# Nanobody designs against a TorF family putative porin

The target is a TorF family putative porin from an unclassified *Phenylobacterium*.

Target sequence: MKLKSPAPPCGLLLALAAGLLPTGVQAQSSRGGLFSSVWLTSDYRYQGVSSSDGNPALQAYVHWWRPDGFYAGLFATQVDFDDPGDTSYELDLYGGKTFDLKDGKTRLTLEAMFTAFPNEHVWGPTYNFVQFKAAARRAEGPWALTAATSFVPEASYGSGEAWRLEGEAAYALRPALTLKAGVGRRWIEHGHDRTYWNLGAVATWKKLSFELRYEDTDLGPAQCGFTDWCDPGLIGTLRVDLPPLM

Starting nanobody, numbered sequentially along the chain: QVQLVESGGGLVQAGGSLRLSCAVSGRTFSSYTMGWFRQAPGKEREFVAGINWDVGITYVADSAKGRFTISRDNAKNSVYLQMDSLKPEDTALYYCAARVTFLETINPDPDAYDYWGQGTQVTVSS

All structures, and the effects of every mutation, are inferred by computation rather than measured.

## The CDR2 contacts and neighbouring loops

Design 1 introduces Asp54Asn in CDR2, where the aspartate forms salt bridges with target Arg107 and Arg137. The mutation leaves the nanobody a stronger predicted binder and gives the current lead. Both salt bridges disappear, while the backbones of binder Asn54 and Trp53 hydrogen-bond to target Arg137. A neutral residue may let the loop settle more favorably against this arginine.

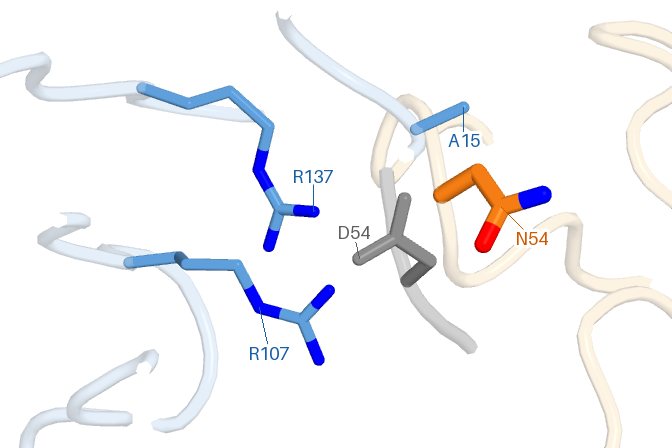
Asp54Asn near target Arg107 and Arg137, with the old side chain gray, the new one orange and target residues blue. Throughout, dashed lines are the polar contacts of just the one model drawn; only those that persist from model to model count as bonds in the text.

Design 2 carries Tyr59Leu, replacing a CDR2 ring that rests against target Ala172, Arg174 and Pro175. Predicted binding is about level with the current lead, which is retained. The pose shifts, but leucine touches the same residues, suggesting that this patch does not require an aromatic ring.

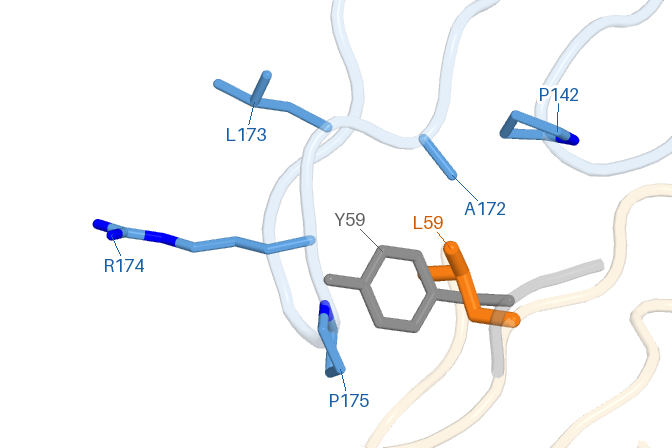
Tyr59Leu beside target Ala172, Arg174 and Pro175.

Design 3 combines Trp53Glu/Ile57Leu in CDR2. The tryptophan backbone bonds to target Arg137, and the isoleucine lies against target Pro142, Trp143 and Ala144. Should the pair be adopted, the target is expected to be held about equally tightly, so the lead stands. Leu57 additionally reaches target Ala170 and Ala172. Glu53 pairs with target Arg107 but also approaches target Asp100, so attraction and repulsion may cancel.

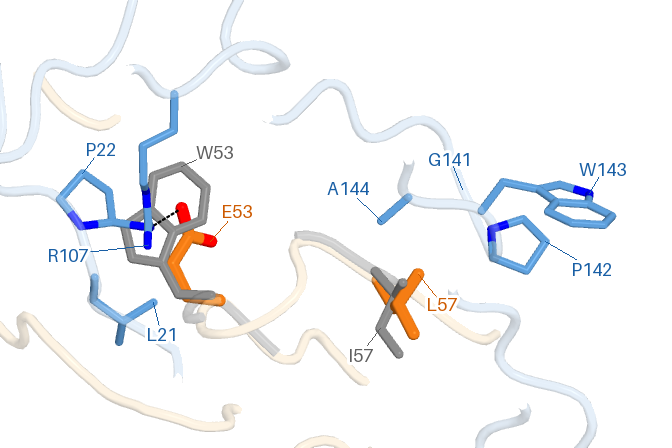
Trp53Glu/Ile57Leu with target Arg107, Pro142, Trp143 and Ala144.

Design 4 is Tyr32Ala/Ile57Lys/Phe102Leu. Tyr32 in CDR1 has no consistent target contact, Ile57 occupies the patch around target Pro142, and Phe102 in CDR3 meets target Phe35, Tyr61 and His63. The variant is predicted to engage the target far less strongly than the current lead and is discarded. No reliable pose emerges. A charged lysine on a nonpolar patch is a plausible cause, although the mutations are not separated.

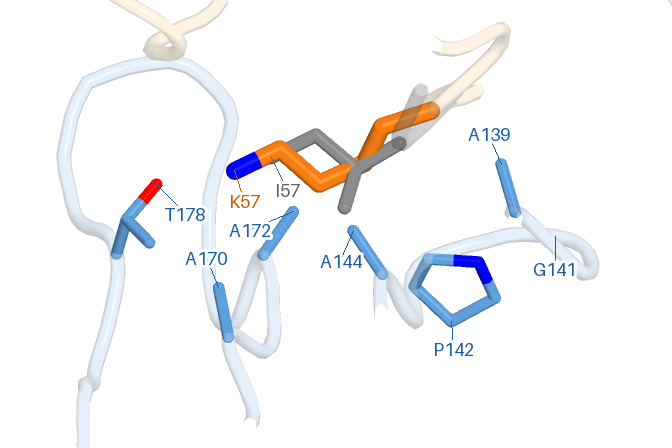
Ile57Lys amid target Pro142, Ala144, Ala170 and Ala172.

## The CDR1 edge

Design 5 makes Thr28Ser/Phe29Thr, where the threonine touches target Pro67 and the phenylalanine only grazes target Trp65. The pair leaves an about equally good predicted binder and is not kept. Ser28 still meets target Pro67 and adds a backbone hydrogen bond with target Arg31, while Thr29 makes no lasting contact. Neither original side chain appears essential.

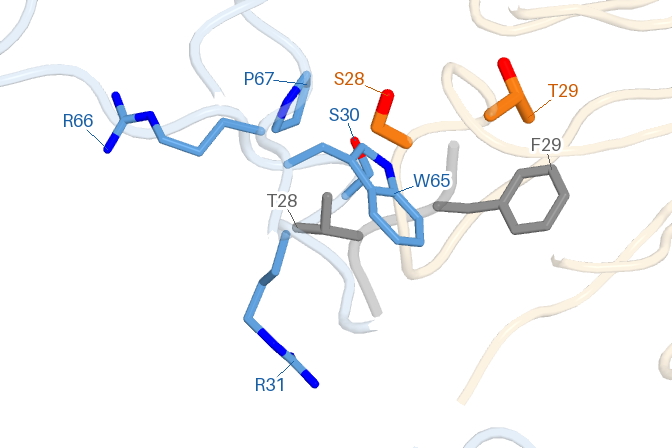
Thr28Ser/Phe29Thr near target Arg31, Trp65 and Pro67, with the old binder laid onto the new pose.

## Contacts along CDR2 and CDR3

Design 6 pairs Tyr59Lys/Asp111Glu. Tyr59 covers target Ala172, Arg174 and Pro175, and Asp111 in CDR3 forms a salt bridge with target Lys206. Predicted binding shows a gain, making this the current lead. Lys59 preserves the packing and hydrogen-bonds to the backbone of target Ala172 and Leu173. The longer Glu111 keeps its salt bridge and now also lies against the lysine, whose backbone gains a bond from binder Asp109. Either mutation could account for the gain.

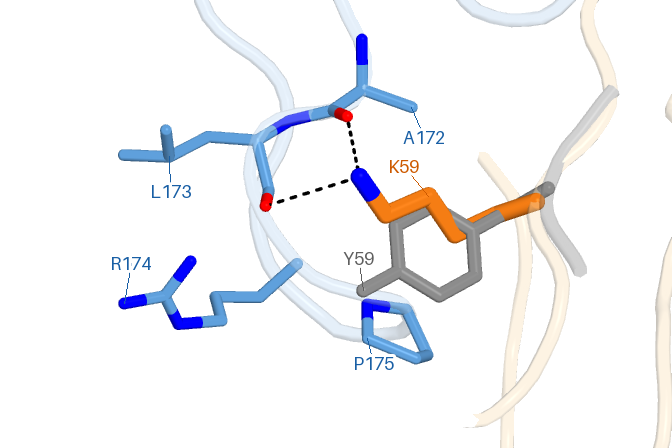
Tyr59Lys with target Ala172, Leu173, Arg174 and Pro175.

Design 7 introduces Ile57Met/Phe102Leu. Ile57 contacts target Pro142, Trp143 and Ala144, while Phe102 contacts target Phe35, Trp39, Tyr61 and His63. Should both be adopted, the target is predicted to be held more tightly, and this design becomes the current lead. Met57 stretches from target Pro142 to Ala170, Ala172 and Thr178, and Leu102 keeps its aromatic neighbours except Trp39. The flexible methionine may fit its patch better, though leucine could also contribute. Evidently Phe102Leu does not in itself prevent the modelled complex from forming.

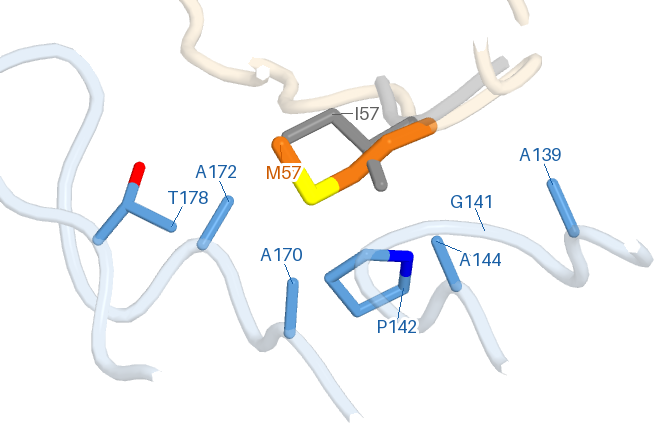
Ile57Met among target Pro142, Ala170, Ala172 and Thr178.

Design 8 is Gly26Arg/Thr101Val. Gly26 in CDR1 brushes target Ser30 and Arg31, and Thr101 in CDR3 hydrogen-bonds to target Asp241. The variant engages the target far less strongly in the prediction, so the lead is unchanged. Its placement is uncertain. Valine resembles threonine in shape but lacks the hydroxyl for that bond, and Arg26 might also be repelled by target Arg31.

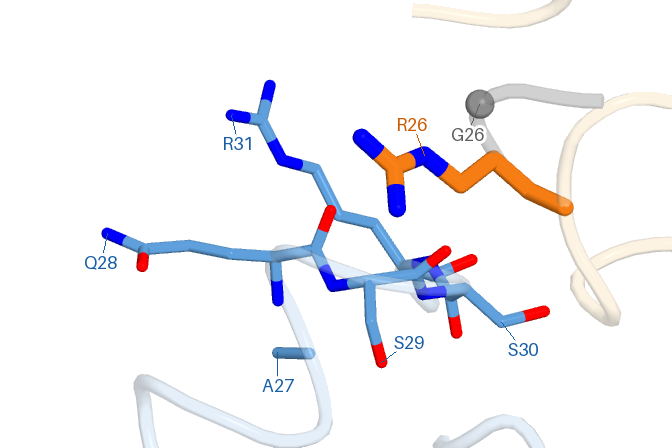
Gly26Arg near target Ser30 and Arg31, with the variant laid onto the earlier design's pose.

Design 9 carries Glu104Gln/Tyr115Phe in CDR3. The glutamate bridges to target Arg137 and Lys180 but sits near target Glu168, and the tyrosine touches target Pro244. The pair leaves predicted binding roughly unchanged and is set aside. Gln104 only skims these charged residues, and Phe115 loses steady contact. Relief of repulsion may offset the lost salt bridges.

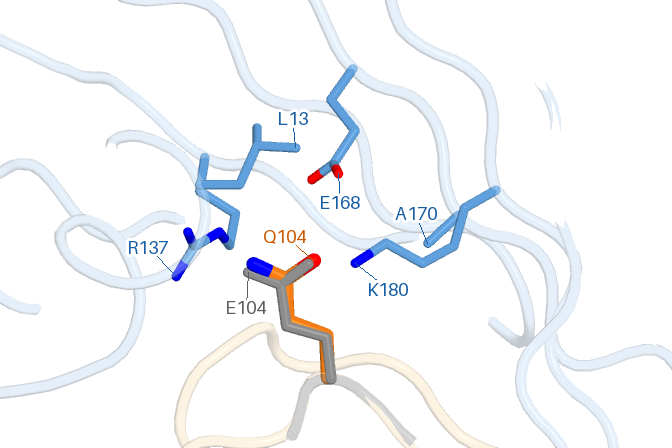
Glu104Gln with target Arg137, Glu168 and Lys180.

Design 10 contains Thr101Ile alone, at the residue bonded to target Asp241. The result for predicted binding is a large loss relative to the current lead, which remains in place. No dependable pose is found. Since valine also accompanies a large loss here, the missing hydroxyl is a likelier explanation than added bulk alone.

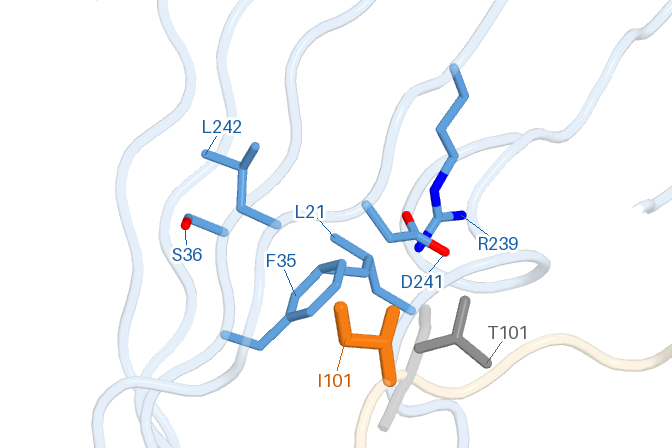
Thr101Ile near target Phe35, Arg239 and Asp241.

Design 11 combines Thr28Asp/Ile106Tyr. In the current lead, Thr28 hydrogen-bonds with target Ser30, Arg31 and Trp65 and touches target Pro67, whereas Ile106 in CDR3 lightly contacts target Ala172, Pro175, Thr178 and Thr204. Should these mutations be adopted, the target is expected to be held far more weakly, and neither is kept. Asp28 loses the hydrogen bonds. Tyr106 settles against target Ala172 and Pro175 and bonds through its backbone to target Thr204, but binder Asp109 releases target Lys206. Either the new charge or the bulky ring may disturb the fit.

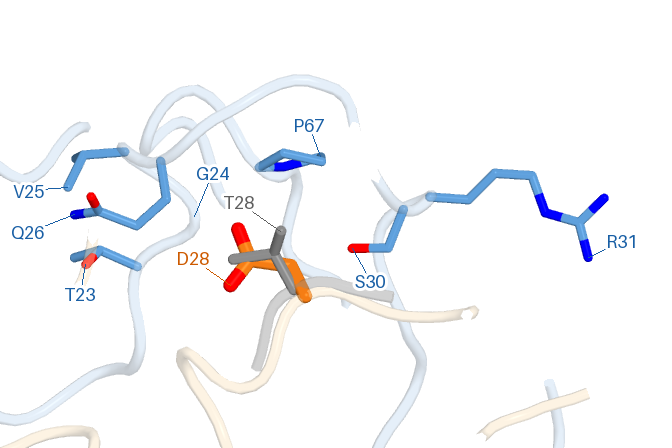
Thr28Asp beside target Ser30, Arg31 and Pro67.

Design 12 makes Asp114Pro, replacing a CDR3 residue that pairs with target Lys207 and touches target Pro244. The variant is predicted to engage the target much less strongly than the current lead and is dropped. It yields no credible pose. Proline removes the charge and constrains the backbone, and either could be responsible.

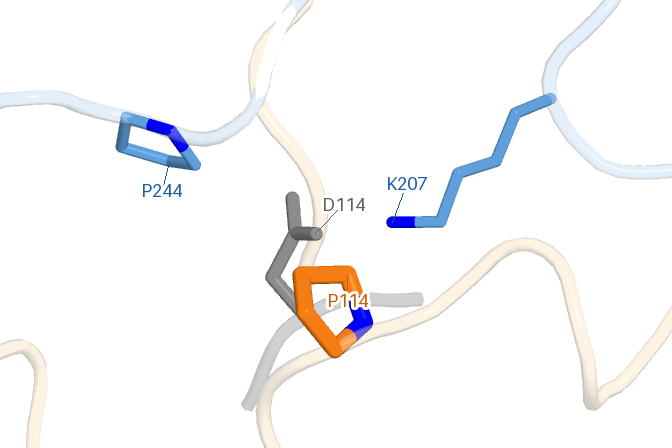
Asp114Pro near target Lys207 and Pro244, with the variant laid onto the earlier design's pose.

## The CDR1 and CDR2 flank and the CDR3 tip

Design 13 is Gly26Gln/Val55Gly/Lys59Tyr. Gly26 grazes target Ser30 and Arg31, Val55 in CDR2 meets target Arg137 and Ala144, and Lys59 bonds to the backbone of target Ala172 and Leu173. Together the mutations leave a stronger predicted binder, now the current lead. Gln26 has no stable contact, Gly55 touches the target only lightly, and Tyr59 keeps the packing without the hydrogen bonds. The pose shifts, bringing binder Arg27, Thr28 and Ser31 against target Pro67, Gly32 and Trp65, respectively. This reseating may explain the gain, which the mutated residues' own contacts do not.

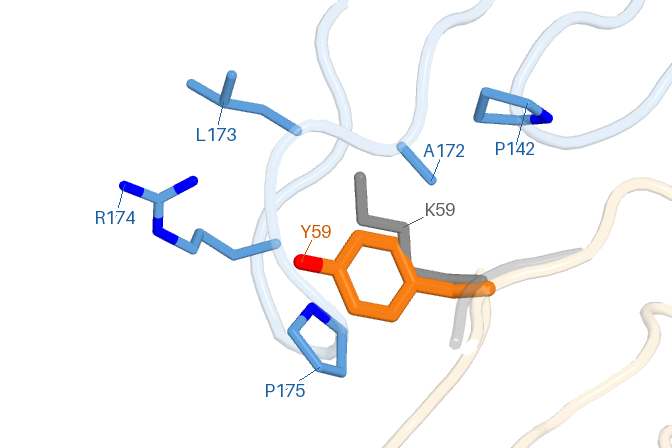
Lys59Tyr with target Ala172, Leu173, Arg174 and Pro175.

Design 14 pairs Ser31Tyr/Leu103Tyr. Ser31 in CDR1 hydrogen-bonds to target Trp65, and Leu103 in CDR3 lies against target Arg239. Predicted binding shows a loss relative to the current lead, which is retained. Tyr31 still touches target Trp65 but bonds to target Thr98 instead, while Tyr103 bonds to target Arg239 and reaches target Val202 and Ser209. These added contacts do not explain the loss, though the larger rings may crowd the interface.

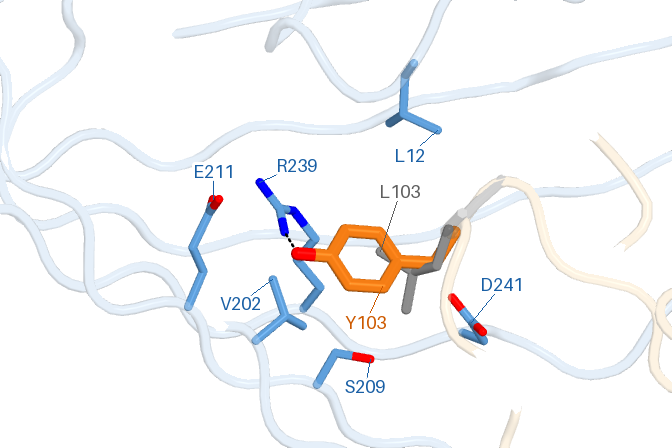
Leu103Tyr among target Val202, Ser209 and Arg239.

Design 15 applies Gln26Gly/Met57Ile. Gln26 has no regular partner, while Met57 spans target Pro142, Trp143, Ala144, Ala170 and Ala172. Should both reversions be adopted, the target is predicted to be held far more weakly, so they are rejected. Gly26 likewise lacks steady contact, and Ile57 falls short of target Ala170 and Ala172. The reduced reach is the likelier cause, although an indirect effect of position 26 remains possible.

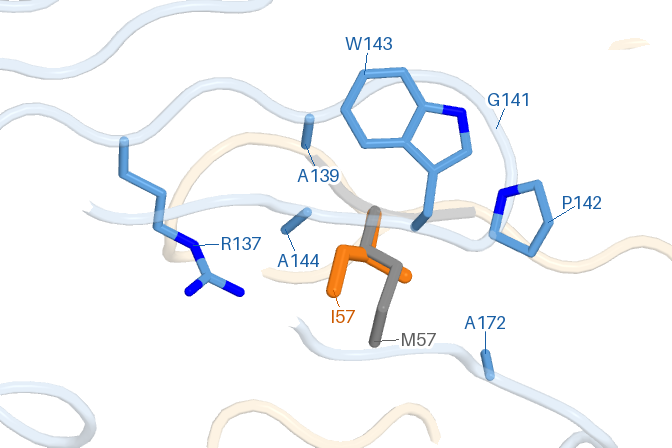
Met57Ile beside target Pro142, Trp143, Ala144 and Ala172.

## The overall interface

The best is design 13, which carries Gly26Gln/Asp54Asn/Val55Gly/Ile57Met/Phe102Leu/Asp111Glu. It has a confidently modelled interface and far better predicted binding than the starting nanobody.

Final sequence: QVQLVESGGGLVQAGGSLRLSCAVSQRTFSSYTMGWFRQAPGKEREFVAGINWNGGMTYVADSAKGRFTISRDNAKNSVYLQMDSLKPEDTALYYCAARVTLLETINPDPEAYDYWGQGTQVTVSS

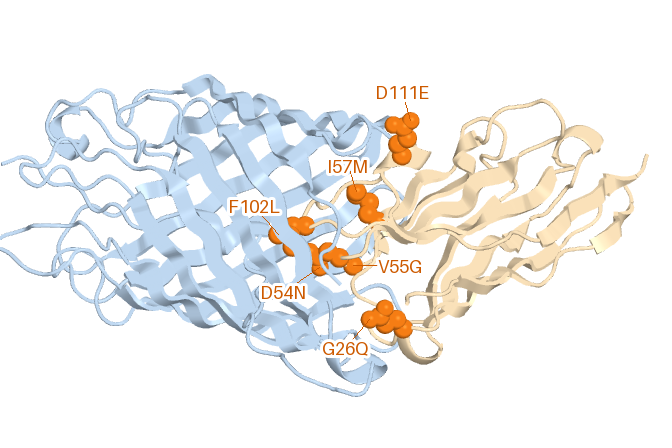
The final complex, with the target pale blue, the binder pale orange and side chains that differ from the start as orange spheres.

In CDR3, the predictions favor the hydroxyl of Thr101 facing target Asp241, and acidic residues at 111 and 114 facing target Lys206 and Lys207. A hydrophobic residue at 102 suits target Phe35, Tyr61 and His63. In CDR2, they favor neutral Asn54 beside target Arg137 and a long, flexible, nonpolar residue at 57 reaching from target Pro142 to Ala172, although reach alone brings no gain in the design with leucine. Position 59 accepts tyrosine, leucine or lysine against target Pro175. In CDR1, small hydroxyl-bearing residues at 28 and 31 suit the surface around target Trp65 and Pro67.

The clearest changes to avoid are a nonpolar residue at binder position 101 and proline at 114. Lysine at 57, arginine at 26, aspartate at 28, alanine at 32 and tyrosine at 31, 103 or 106 are also suspect, but each appears only in combination with other mutations.